Mutating a nanobody against a phospholipase D-like domain-containing protein

Target, phospholipase D-like domain-containing protein (possibly a single domain of it): MSRGRRIDDILQPLTRQSYQYFLGNGLHTLGLLGWILSQTGRADVWVSTFSTSDAFCSGFLNLRKKGLIEKASLVADLKASRKTMQLAKLMSSCFDNVYLAQNHSKIVLVQNERWTVSVISSQNQTYGDRAECTMVTTSQQAFLDLYTGLDKIIKKSVDLNGLFERVASKDRGRGEAHDDSGGDFRPFGY

Starting nanobody, numbered sequentially along the chain: DVQLVESGGGLVQPGGSLRLSCAYSGSIYLVYGTDWYRQAPGKERELVAGIGIGSGGYADSTNYADSVKGRFTISRDSAKNTVYLQMNSLKPEDTAVYYCNAGVLRHFERYDYWGQGTQVTVSS

Co-folded model of the target and the binder:
């Protein structure tokens, strides 16, 4: 209760500011995600981080159990592979897809029918006493740019082994899924 | 899923104007670009105009085929989930079925969706 109210003292509601920034202590990414989801409602979530922790994953799972997360993906750094494997059961409960890549980015993307929210942070998915820089935006342009970058990261090493989950998900809708990783397929370049 | 419905076609005299609409419905998530195509009888479908979210944080971009530059204007109303193609100074060679195609980012996947088309006929 009290930690969620402190975010309300730091940030404006998502409807009031399209770009917001905070440099300081005490704005933790898991709490920020919960605060975002309390405004957007149920949404898809993509987390990109260097590493993660049991505490982050357990809190993420709690948000999922509350019905706030529809589809979830994680990108972590290759150096976090041992921890990812040690937490495989928890990871599979939290995330529908887990990727390991050369990745130092610290990004959270949240999307549903009404919202595109992006978080860029200096913070890994841990608690600490250091000042951190955080940006939160509802810009569709920022969301698309960050998604495109993340999509390229996971598809760079996509060769024989990396296609299968994304291809299967593409068969659900009436739309034709794009066959090229990370790029614009439209003739006018967007 | 996303559905696209074109409207606004019809019969018009040379030099006249029409405004086509492409309305999105369903689970619309993020439409990152919409292109208008047209196909005349016996011809291949050709790109006419497009509007999309600009790469690198820039504002929306608009683009046109050379054959329609200066005569057609594409725009969007995000609040109404609709893209418009304003067609001025229409010529008989603009006669075609016009289709909209939308690129949608949904569930972290890119999809293309097509409308059913709307007929534009320019003749005296």
């Amino acid at each position: 209760m009290s930690r969620g109210r402190r975010i309300d003292d730091i940030l404006q509601p998502l409807t009031r500011q399209s770009y917001q920034y905070f440099l300081g202590n005490g704005l933790h990414t898991l709490g920020l995600l919960g605060w975002i989801l309390s405004q957007t409602g149920r949404a898809d979530v993509w987390v990109s981080t260097f590493s993660t922790s049991d505490a982050f994953c357990s809190g993420f799972l709690n948000l999922r159990k509350k019905g706030l997360i529809e589809k979830a993906s994680l990108v972590a750094d290759l150096k976090a592979s041992r921890k990812t494997m040690q937490l495989a059961k928890l990871m599979s409960s939290c995330f529908d897809n887990v990727y390991l890549a050369q990745n130092h980015s610290k990004i959270v993307l949240v999307q549903n029918e009404r919202w595109t929210v992006s978080v860029i942070s200096s913070q890994n998915q841990t608690y600490g006493d250091r000042a951190e820089c955080t940006m939160v935006t509802t810009s569709q342009q920022a969301f698309l740019d960050l998604y495109t970058g993340l999509d390229k990261i996971i598809k760079k090493s996509v060769d024989l082994n990396g296609l299968f989950e994304r291809v299967a998900s593409k068969d659900r809708g009436r739309g034709e899924a794009h066959d090229d990783s990370g790029g614009d397929f439209r003739p006018f370049g967007y | 899923d996303v559905q696209l419905v074109e409207s606004g076609g019809g019969l018009v005299q040379p030099g006249g104007s029409l405004r086509l609409s492409c309305a999105y419905s369903g689970s619309i998530y993020l439409v990152y670009g919409t292109d208008w195509y047209r196909q005349a009888p016996g011809k291949e479908r050709e790109l006419v105009a497009g509007i999309g979210i600009g790469s690198g944080g820039y504002a929306d971009s608009t683009n046109y085929a050379d054959s329609v530059k200066g005569r057609f204007t594409i725009s969007r109303d995000s609040a109404k989930n609709t893209v418009y193609l304003q067609m001025n100074s229409l010529k008989p060679e603009d006669t075609a079925v016009y289709y909209c195609n939308a690129g949608v980012l949904r569930h972290f996947e890119r999809y293309d969706y097509w409308g059913q088309g709307t007929q534009v006929t320019v003749s005296s």

All structures and outcomes were computed rather than measured, with each mutation's effect inferred from how a structure prediction model rated the interface.

Candidate 1. Y32D, in CDR1, was predicted to destabilize the complex severely. The binder's Tyr32 had packed against target Leu144 and Arg186, and with aspartate the model found no reliable binding pose. A short, charged side chain probably could not replace an aromatic ring against the leucine, even with an arginine nearby. The starting design remained the baseline.

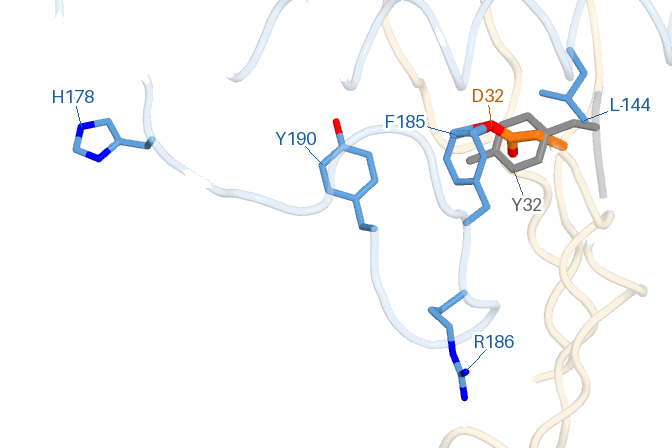
Y32D beside target Leu144, Phe185 and Arg186, with the old side chain in gray, the new one in orange and target residues in blue. Only one of the repeated predictions is pictured each time, with dashes for its possible hydrogen bonds; the text goes by what most predictions agree on, which may be fewer bonds.

Candidate 2. S27L + G57S + F108T + Y111F greatly underperformed the baseline in silico and was dropped. No dependable pose emerged. In the baseline, CDR1 Ser27 had hydrogen-bonded to target Glu113, CDR2 Gly57 had grazed Gln141 and Asp145, and CDR3 Tyr111 had rested on Ala177. Phe108, also in CDR3, had packed against target Asp44, Val45, Trp46, Leu109 and Tyr147. Shrinking that ring to threonine was a plausible cause, but no mutation was isolated.

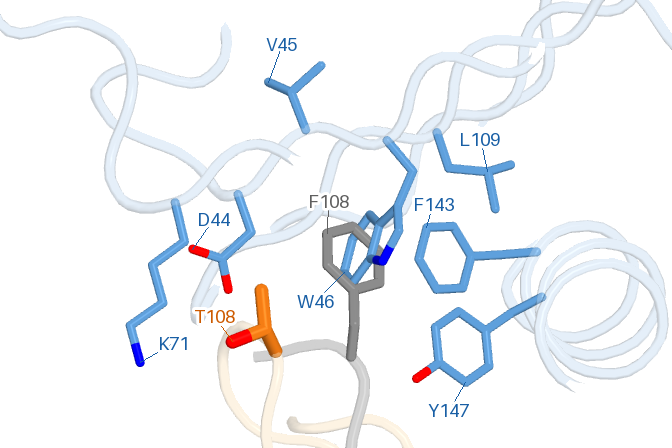
F108T among target Asp44, Val45, Trp46, Leu109 and Tyr147.

Candidate 3. R106K, in CDR3, left predicted affinity essentially unchanged. Arginine and lysine both only brushed target Gln111, so the swap kept the positive charge and altered little at the interface. The baseline kept Arg106.

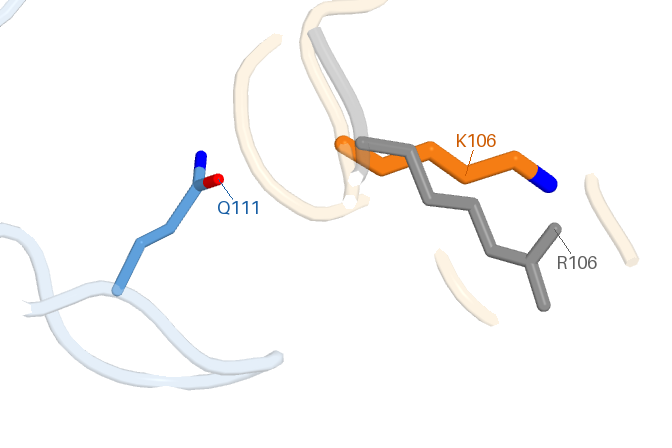
R106K near target Gln111.

Candidate 4. With Y58R in CDR2, predicted affinity increased. Arg58 kept the backbone hydrogen bond that Tyr58 had made to target Gln141, and the binder's neighboring Gly57 gained one to the same residue. Since the arginine side chain made no new contact, the benefit may have come from better seating of the loop against the target helix. This candidate became the baseline.

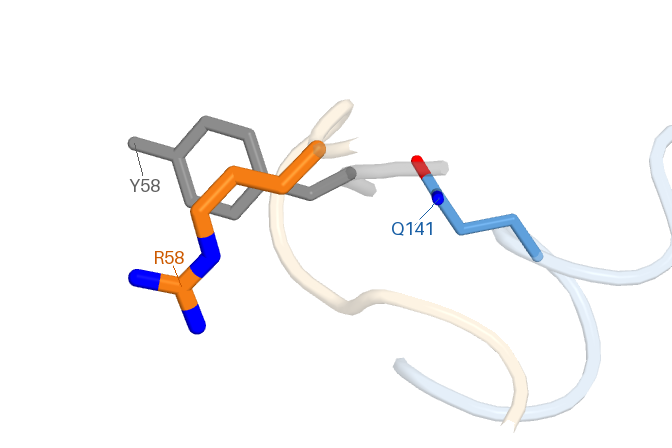
Y58R beside target Gln141.

Candidate 5. T34V, in CDR1, made the nanobody much less likely to bind, by the model. Thr34 had formed a backbone hydrogen bond with target Tyr190, whereas valine held no consistent contact, and the bond from binder Gly57 to target Gln141 also disappeared. Valine has nearly the shape of threonine but lacks its hydroxyl, which may have helped position the loops. Thr34 was retained.

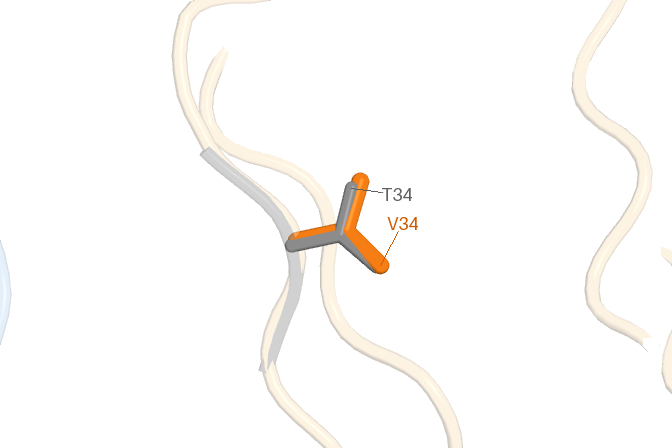
T34V, with the old binder laid onto the new pose and no target residue close enough to draw.

Candidate 6. S55Y, in CDR2, was predicted to bind worse than the baseline. Ser55 had only skimmed target Gln141 and Asp145, while the tyrosine packed against Gln140, Gln141 and Leu144 and made a backbone hydrogen bond to Gln141. However, binder Thr34 lost its bond to target Tyr190, and Gly57 its bond to Gln141. The ring seemed to gain local packing at the expense of the fit elsewhere, and it was not kept.

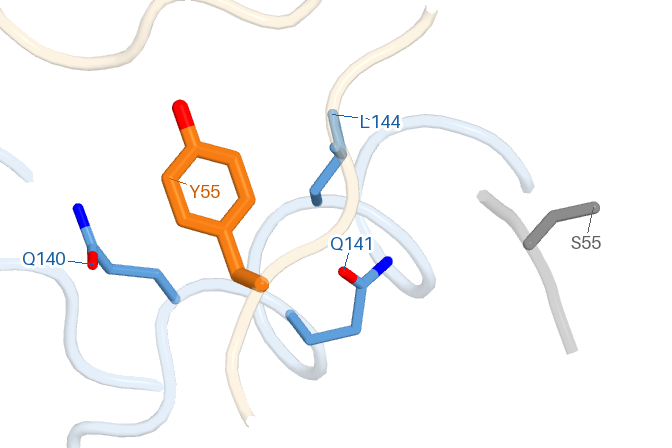
S55Y against target Gln140, Gln141 and Leu144, with the old binder laid onto the new pose.

Candidate 7. Predicted affinity decreased with G50I, in CDR2. Gly50 had lightly touched target Phe188 and Tyr190, but isoleucine found no lasting partner and the pose shifted. Binder Tyr32 and Asp35 lost their packing and salt bridge, respectively, with target Arg186, and framework Leu47 came away from Phe188. The branched side chain probably crowded the place where the target's C-terminal tail had lain. The baseline stood.

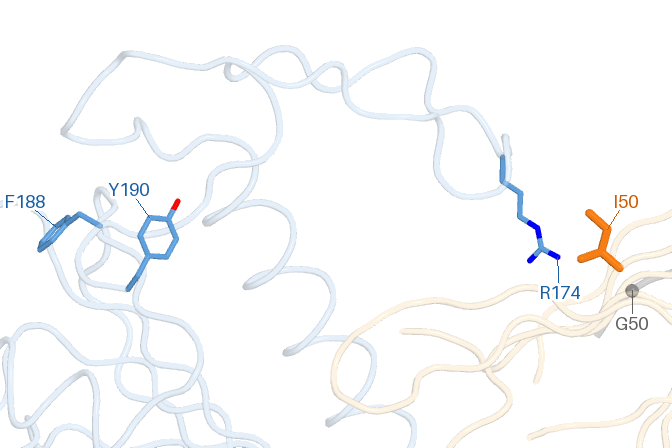
G50I near target Phe188 and Tyr190.

Candidate 8. L30I + R58D + R106P + E109K was predicted to destabilize the complex strongly and was discarded. The model could not place the nanobody with confidence. CDR1 Leu30 had packed on target Gln140 and Leu144, and CDR2 Arg58 had bonded to Gln141, while CDR3 Arg106 and Glu109 had been in marginal contact with Gln111 and Tyr147. Altered branching, two charge reversals and a backbone-restricting proline were all possible causes that could not be separated.

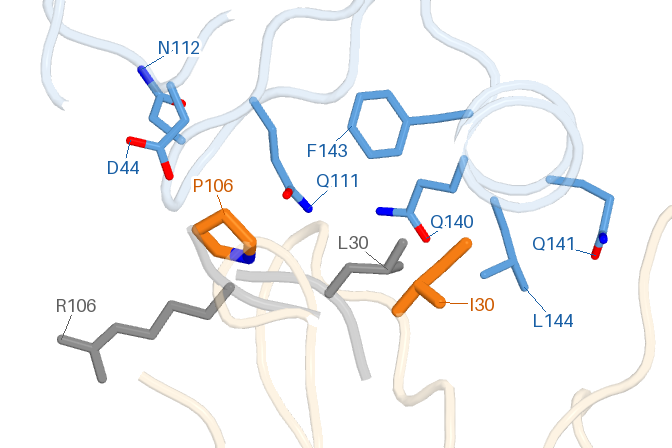
L30I and R106P with target Gln111, Gln140, Phe143 and Leu144.

Candidate 9. Y29F + G50A + G52S + D112N performed about as well as the baseline in silico. In CDR1, Phe29 packed on target Gln111, Asn112 and Glu113 just as tyrosine had, suggesting that the ring mattered more than its hydroxyl. CDR2 Ala50 and Ser52 lacked the glycines' faint contacts with the target's tail, and CDR3 Asn112 gave up the aspartate's salt bridge to Arg186. In the shifted pose, binder Phe108 gained packing on target Phe143, while Tyr32 and Asp35 left Arg186 and Thr34 left Tyr190. These tail contacts thus looked dispensable in this combination, which was not carried forward.

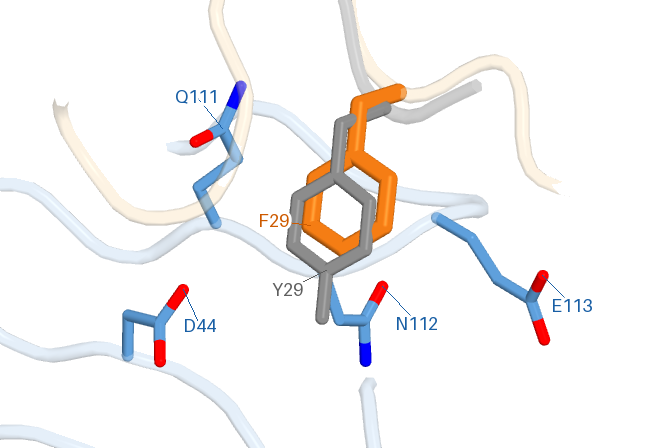
Y29F against target Gln111, Asn112 and Glu113.

Candidate 10. D35Y + S55G + R110L + Y111W was predicted to bind far worse, so the baseline was unchanged. CDR1 Tyr35 packed on target Arg186 and Pro187, replacing the aspartate's salt bridge to Arg186 and hydrogen bond to Tyr190. CDR2 Gly55 remained peripheral. In CDR3, Leu110 still packed on Tyr147 and added Tyr190 and a backbone bond with His178, but lost the arginine's hydrogen bond to Thr148. Trp111 reached Gly175 and Glu176, where tyrosine had held no stable contact. Binder Tyr32, Thr34 and Ile51 also lost contacts with the tail. The new packing apparently did not make up for the losses, though no single mutation could be blamed.

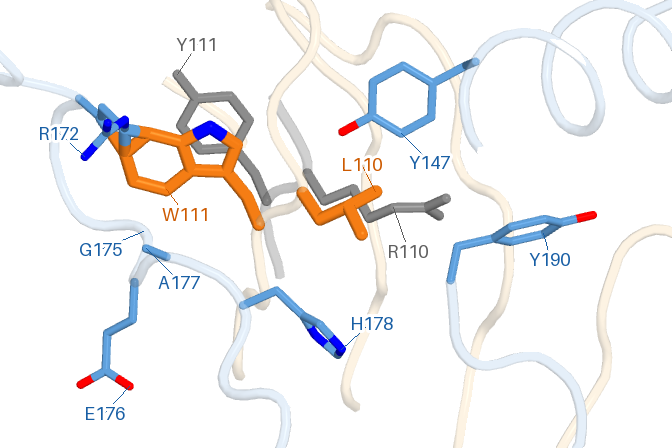
R110L and Y111W with target Tyr147, Gly175, Glu176, His178 and Tyr190.

Candidate 11. R106K, tried now alongside Arg58, outperformed the baseline in silico. Lysine again only brushed target Gln111, and binder Phe108 lost its packing on target Leu109, so the contacts did not explain the gain. The same mutation had been neutral in candidate 3, suggesting either dependence on the surrounding sequence or variability in the prediction. Lys106 joined the baseline.

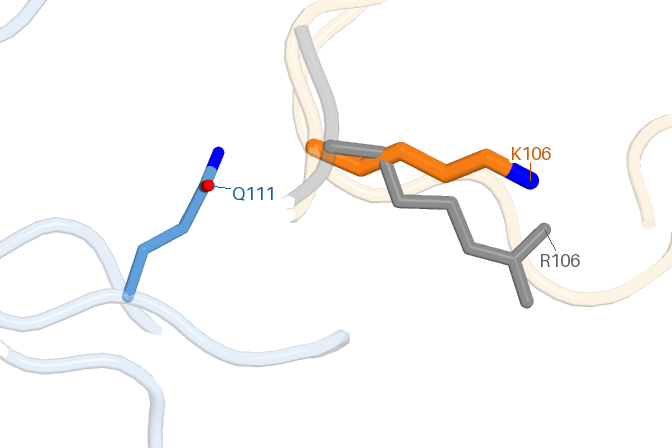
R106K beside target Gln111.

Candidate 12. R110N, in CDR3, was predicted to destabilize the complex. Arg110 had packed on target Tyr147 and hydrogen-bonded to Thr148, but the shorter asparagine left that helix for Phe185. Binder Tyr32 and Leu105 also picked up Phe185, and Phe108 regained target Leu109. Meanwhile binder Asp35 and Asn101 lost their bonds to Arg186, and Leu47 left Pro187. Reach, positive charge or both appeared useful at this position, and Arg110 stayed.

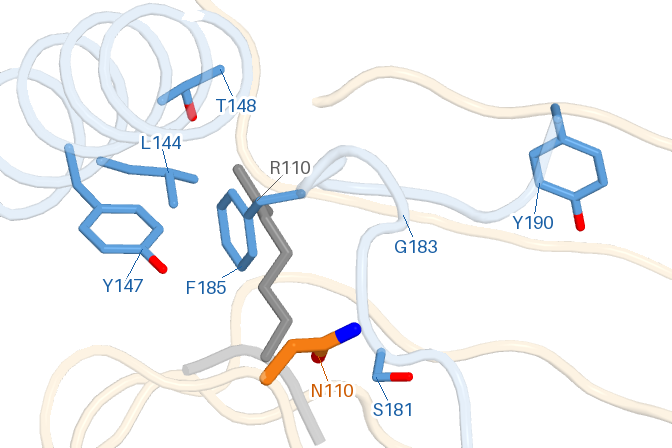
R110N with target Tyr147, Thr148 and Phe185.

Candidate 13. S27K + D35W + G56Y + D112N was predicted to bind better and became the baseline. In CDR1, Lys27 packed on target Glu113 without the serine's hydrogen bond, and Trp35 traded the aspartate's bonds to Arg186 and Tyr190 for packing on Phe185. CDR2 Tyr56 kept the glycine's backbone hydrogen bond to Asp145 and added packing against it. CDR3 Asn112 lost the salt bridge to Arg186 and merely grazed Glu176. The pose shifted, restoring binder Phe108 to target Leu109 and drawing Tyr32 and Leu47 away from the tail. Removing acidic residues and adding a lysine may have suited the acidic groups on this face of the target, but the gain belonged to the set as a whole.

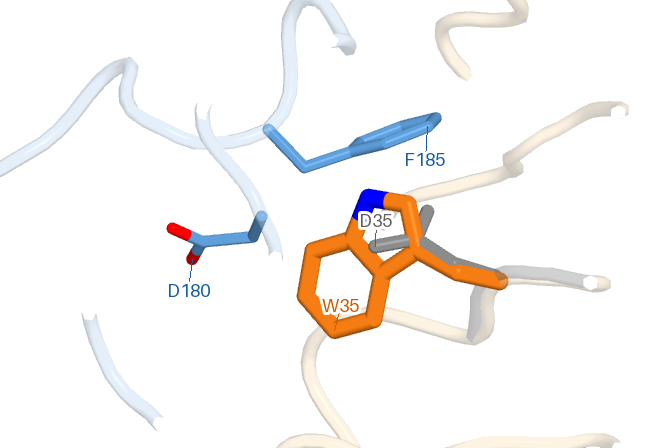
D35W near target Asp180 and Phe185, with the old binder laid onto the new pose.

Candidate 14. R110K, in CDR3, made no appreciable difference to predicted affinity. In the current baseline, Arg110 had packed on target Tyr147 and formed a salt bridge with Asp151, while lying near the like-charged Lys155. Lysine only grazed Tyr147, and the pose shifted. That salt bridge therefore seemed nonessential. Together with the asparagine result, this suggested that a long, positive side chain was enough. Arginine was retained.

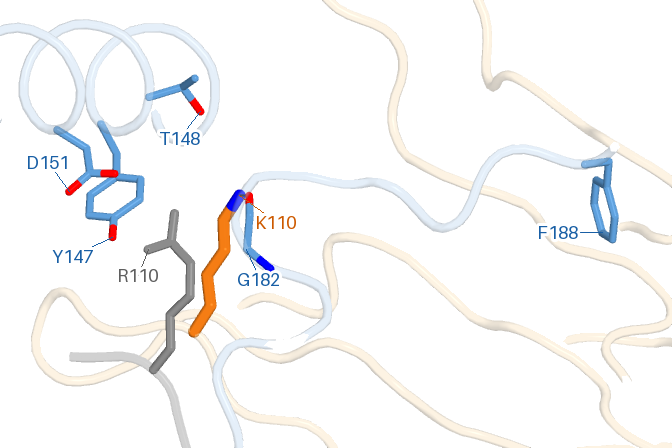
R110K near target Tyr147, Thr148 and Asp151.

Candidate 15. W35K, in CDR1, was about as likely to bind as the baseline, by the model. The tryptophan's packing on target Phe185 vanished, lysine found no regular partner, and the pose moved. That aromatic contact was therefore unlikely to have been the sole source of the gain in candidate 13. The baseline kept Trp35.

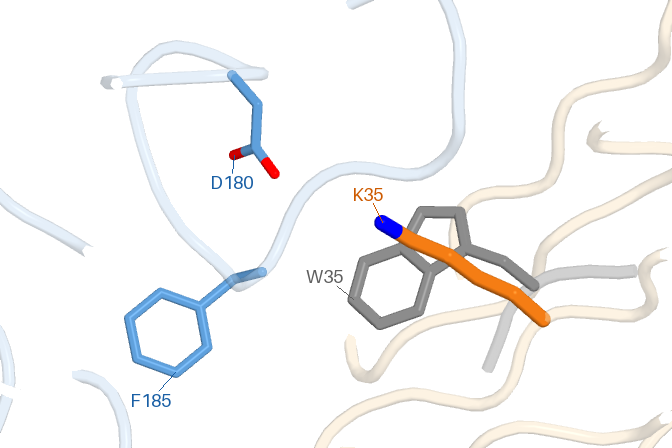
W35K near target Asp180 and Phe185.

Candidate 16. Predicted affinity decreased sharply with G54D, in CDR2. Gly54 had made a backbone hydrogen bond to target Gln141, whereas aspartate only skimmed Tyr190 in a displaced pose. Binder Tyr32 regained target Arg186, but Leu30 lost Thr116, Ile53 lost Gln141, and Tyr56 lost its bond to Asp145. The loop may have needed glycine's small size or flexibility, and a negative charge near target Asp145 could have added repulsion. Gly54 was kept.

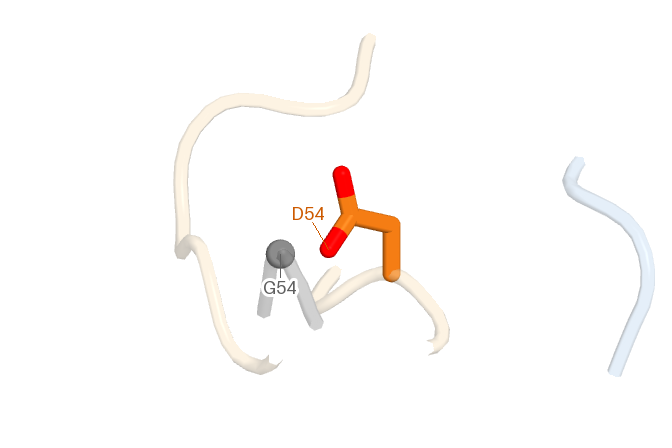
G54D, with the old binder laid onto the new pose and no target residue within drawing range.

Candidate 17. F108E, in CDR3, underperformed in silico and was not adopted. Glutamate kept contact with target Trp46 and the backbone hydrogen bond to Tyr147, and added a hydrogen bond to Ser73. It lost the phenylalanine's packing on Asp44, Val45, Leu109 and Tyr147. As the pose shifted, binder Tyr29 gained a backbone bond with target Glu113, but Leu105 left Phe143. A carboxylate probably suited this largely hydrophobic pocket poorly, especially beside Asp44, in line with the suspicion about threonine in candidate 2.

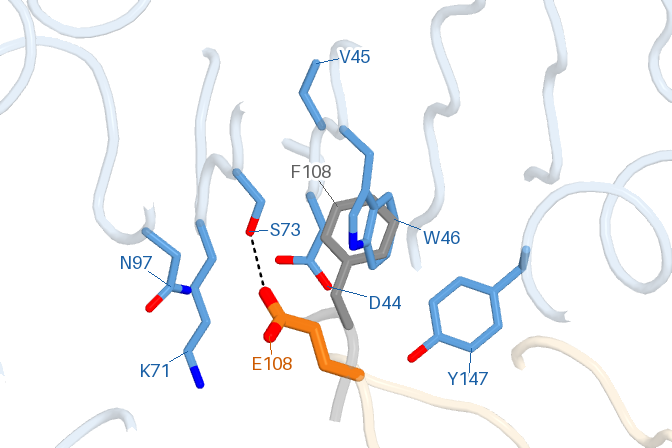
F108E among target Asp44, Val45, Trp46, Ser73 and Tyr147.

The best design overall was candidate 13, carrying S27K + D35W + G56Y + Y58R + R106K + D112N. It had a confidently modelled interface and was predicted to bind far better than the starting nanobody.

Final sequence: DVQLVESGGGLVQPGGSLRLSCAYSGKIYLVYGTWWYRQAPGKERELVAGIGIGSYGRADSTNYADSVKGRFTISRDSAKNTVYLQMNSLKPEDTAVYYCNAGVLKHFERYNYWGQGTQVTVSS

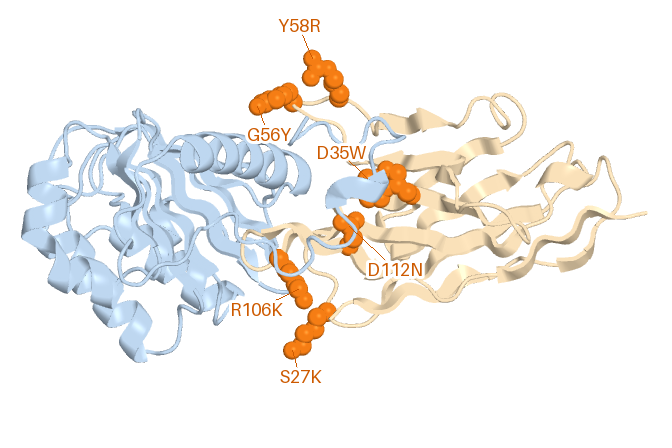
The final complex, with the target in pale blue, the binder in pale orange and the side chains that differ from the start as orange spheres.

For this target, the predictions favored a binder covering the helix from Gln140 to Lys155 and the adjacent strands. In CDR3, they favored an aromatic ring at 108 against target Val45, Trp46, Leu109 and Tyr147, and a long, positive side chain at 110. Binder Leu105 on target Phe143 and Tyr147, and His107 on Asp44, completed that patch, although neither was varied. In CDR1, they favored a ring at 29 against target Gln111 to Glu113, tyrosine at 32 against Leu144, and threonine at 34, with Leu30 packing on Thr116, Gln140 and Phe143. In CDR2, they favored glycine at 54 and arginine at 58, in a loop whose backbone bonded to target Gln141 and Asp145 while Ile53 packed on Leu144.

Position 35 accepted tryptophan or lysine, and salt bridges to target Arg186 proved dispensable in some poses. The predictions disfavored acidic side chains at binder positions 32, 54 and 108, bulky ones at 50 and 55, valine at 34, and a short, neutral one at 110.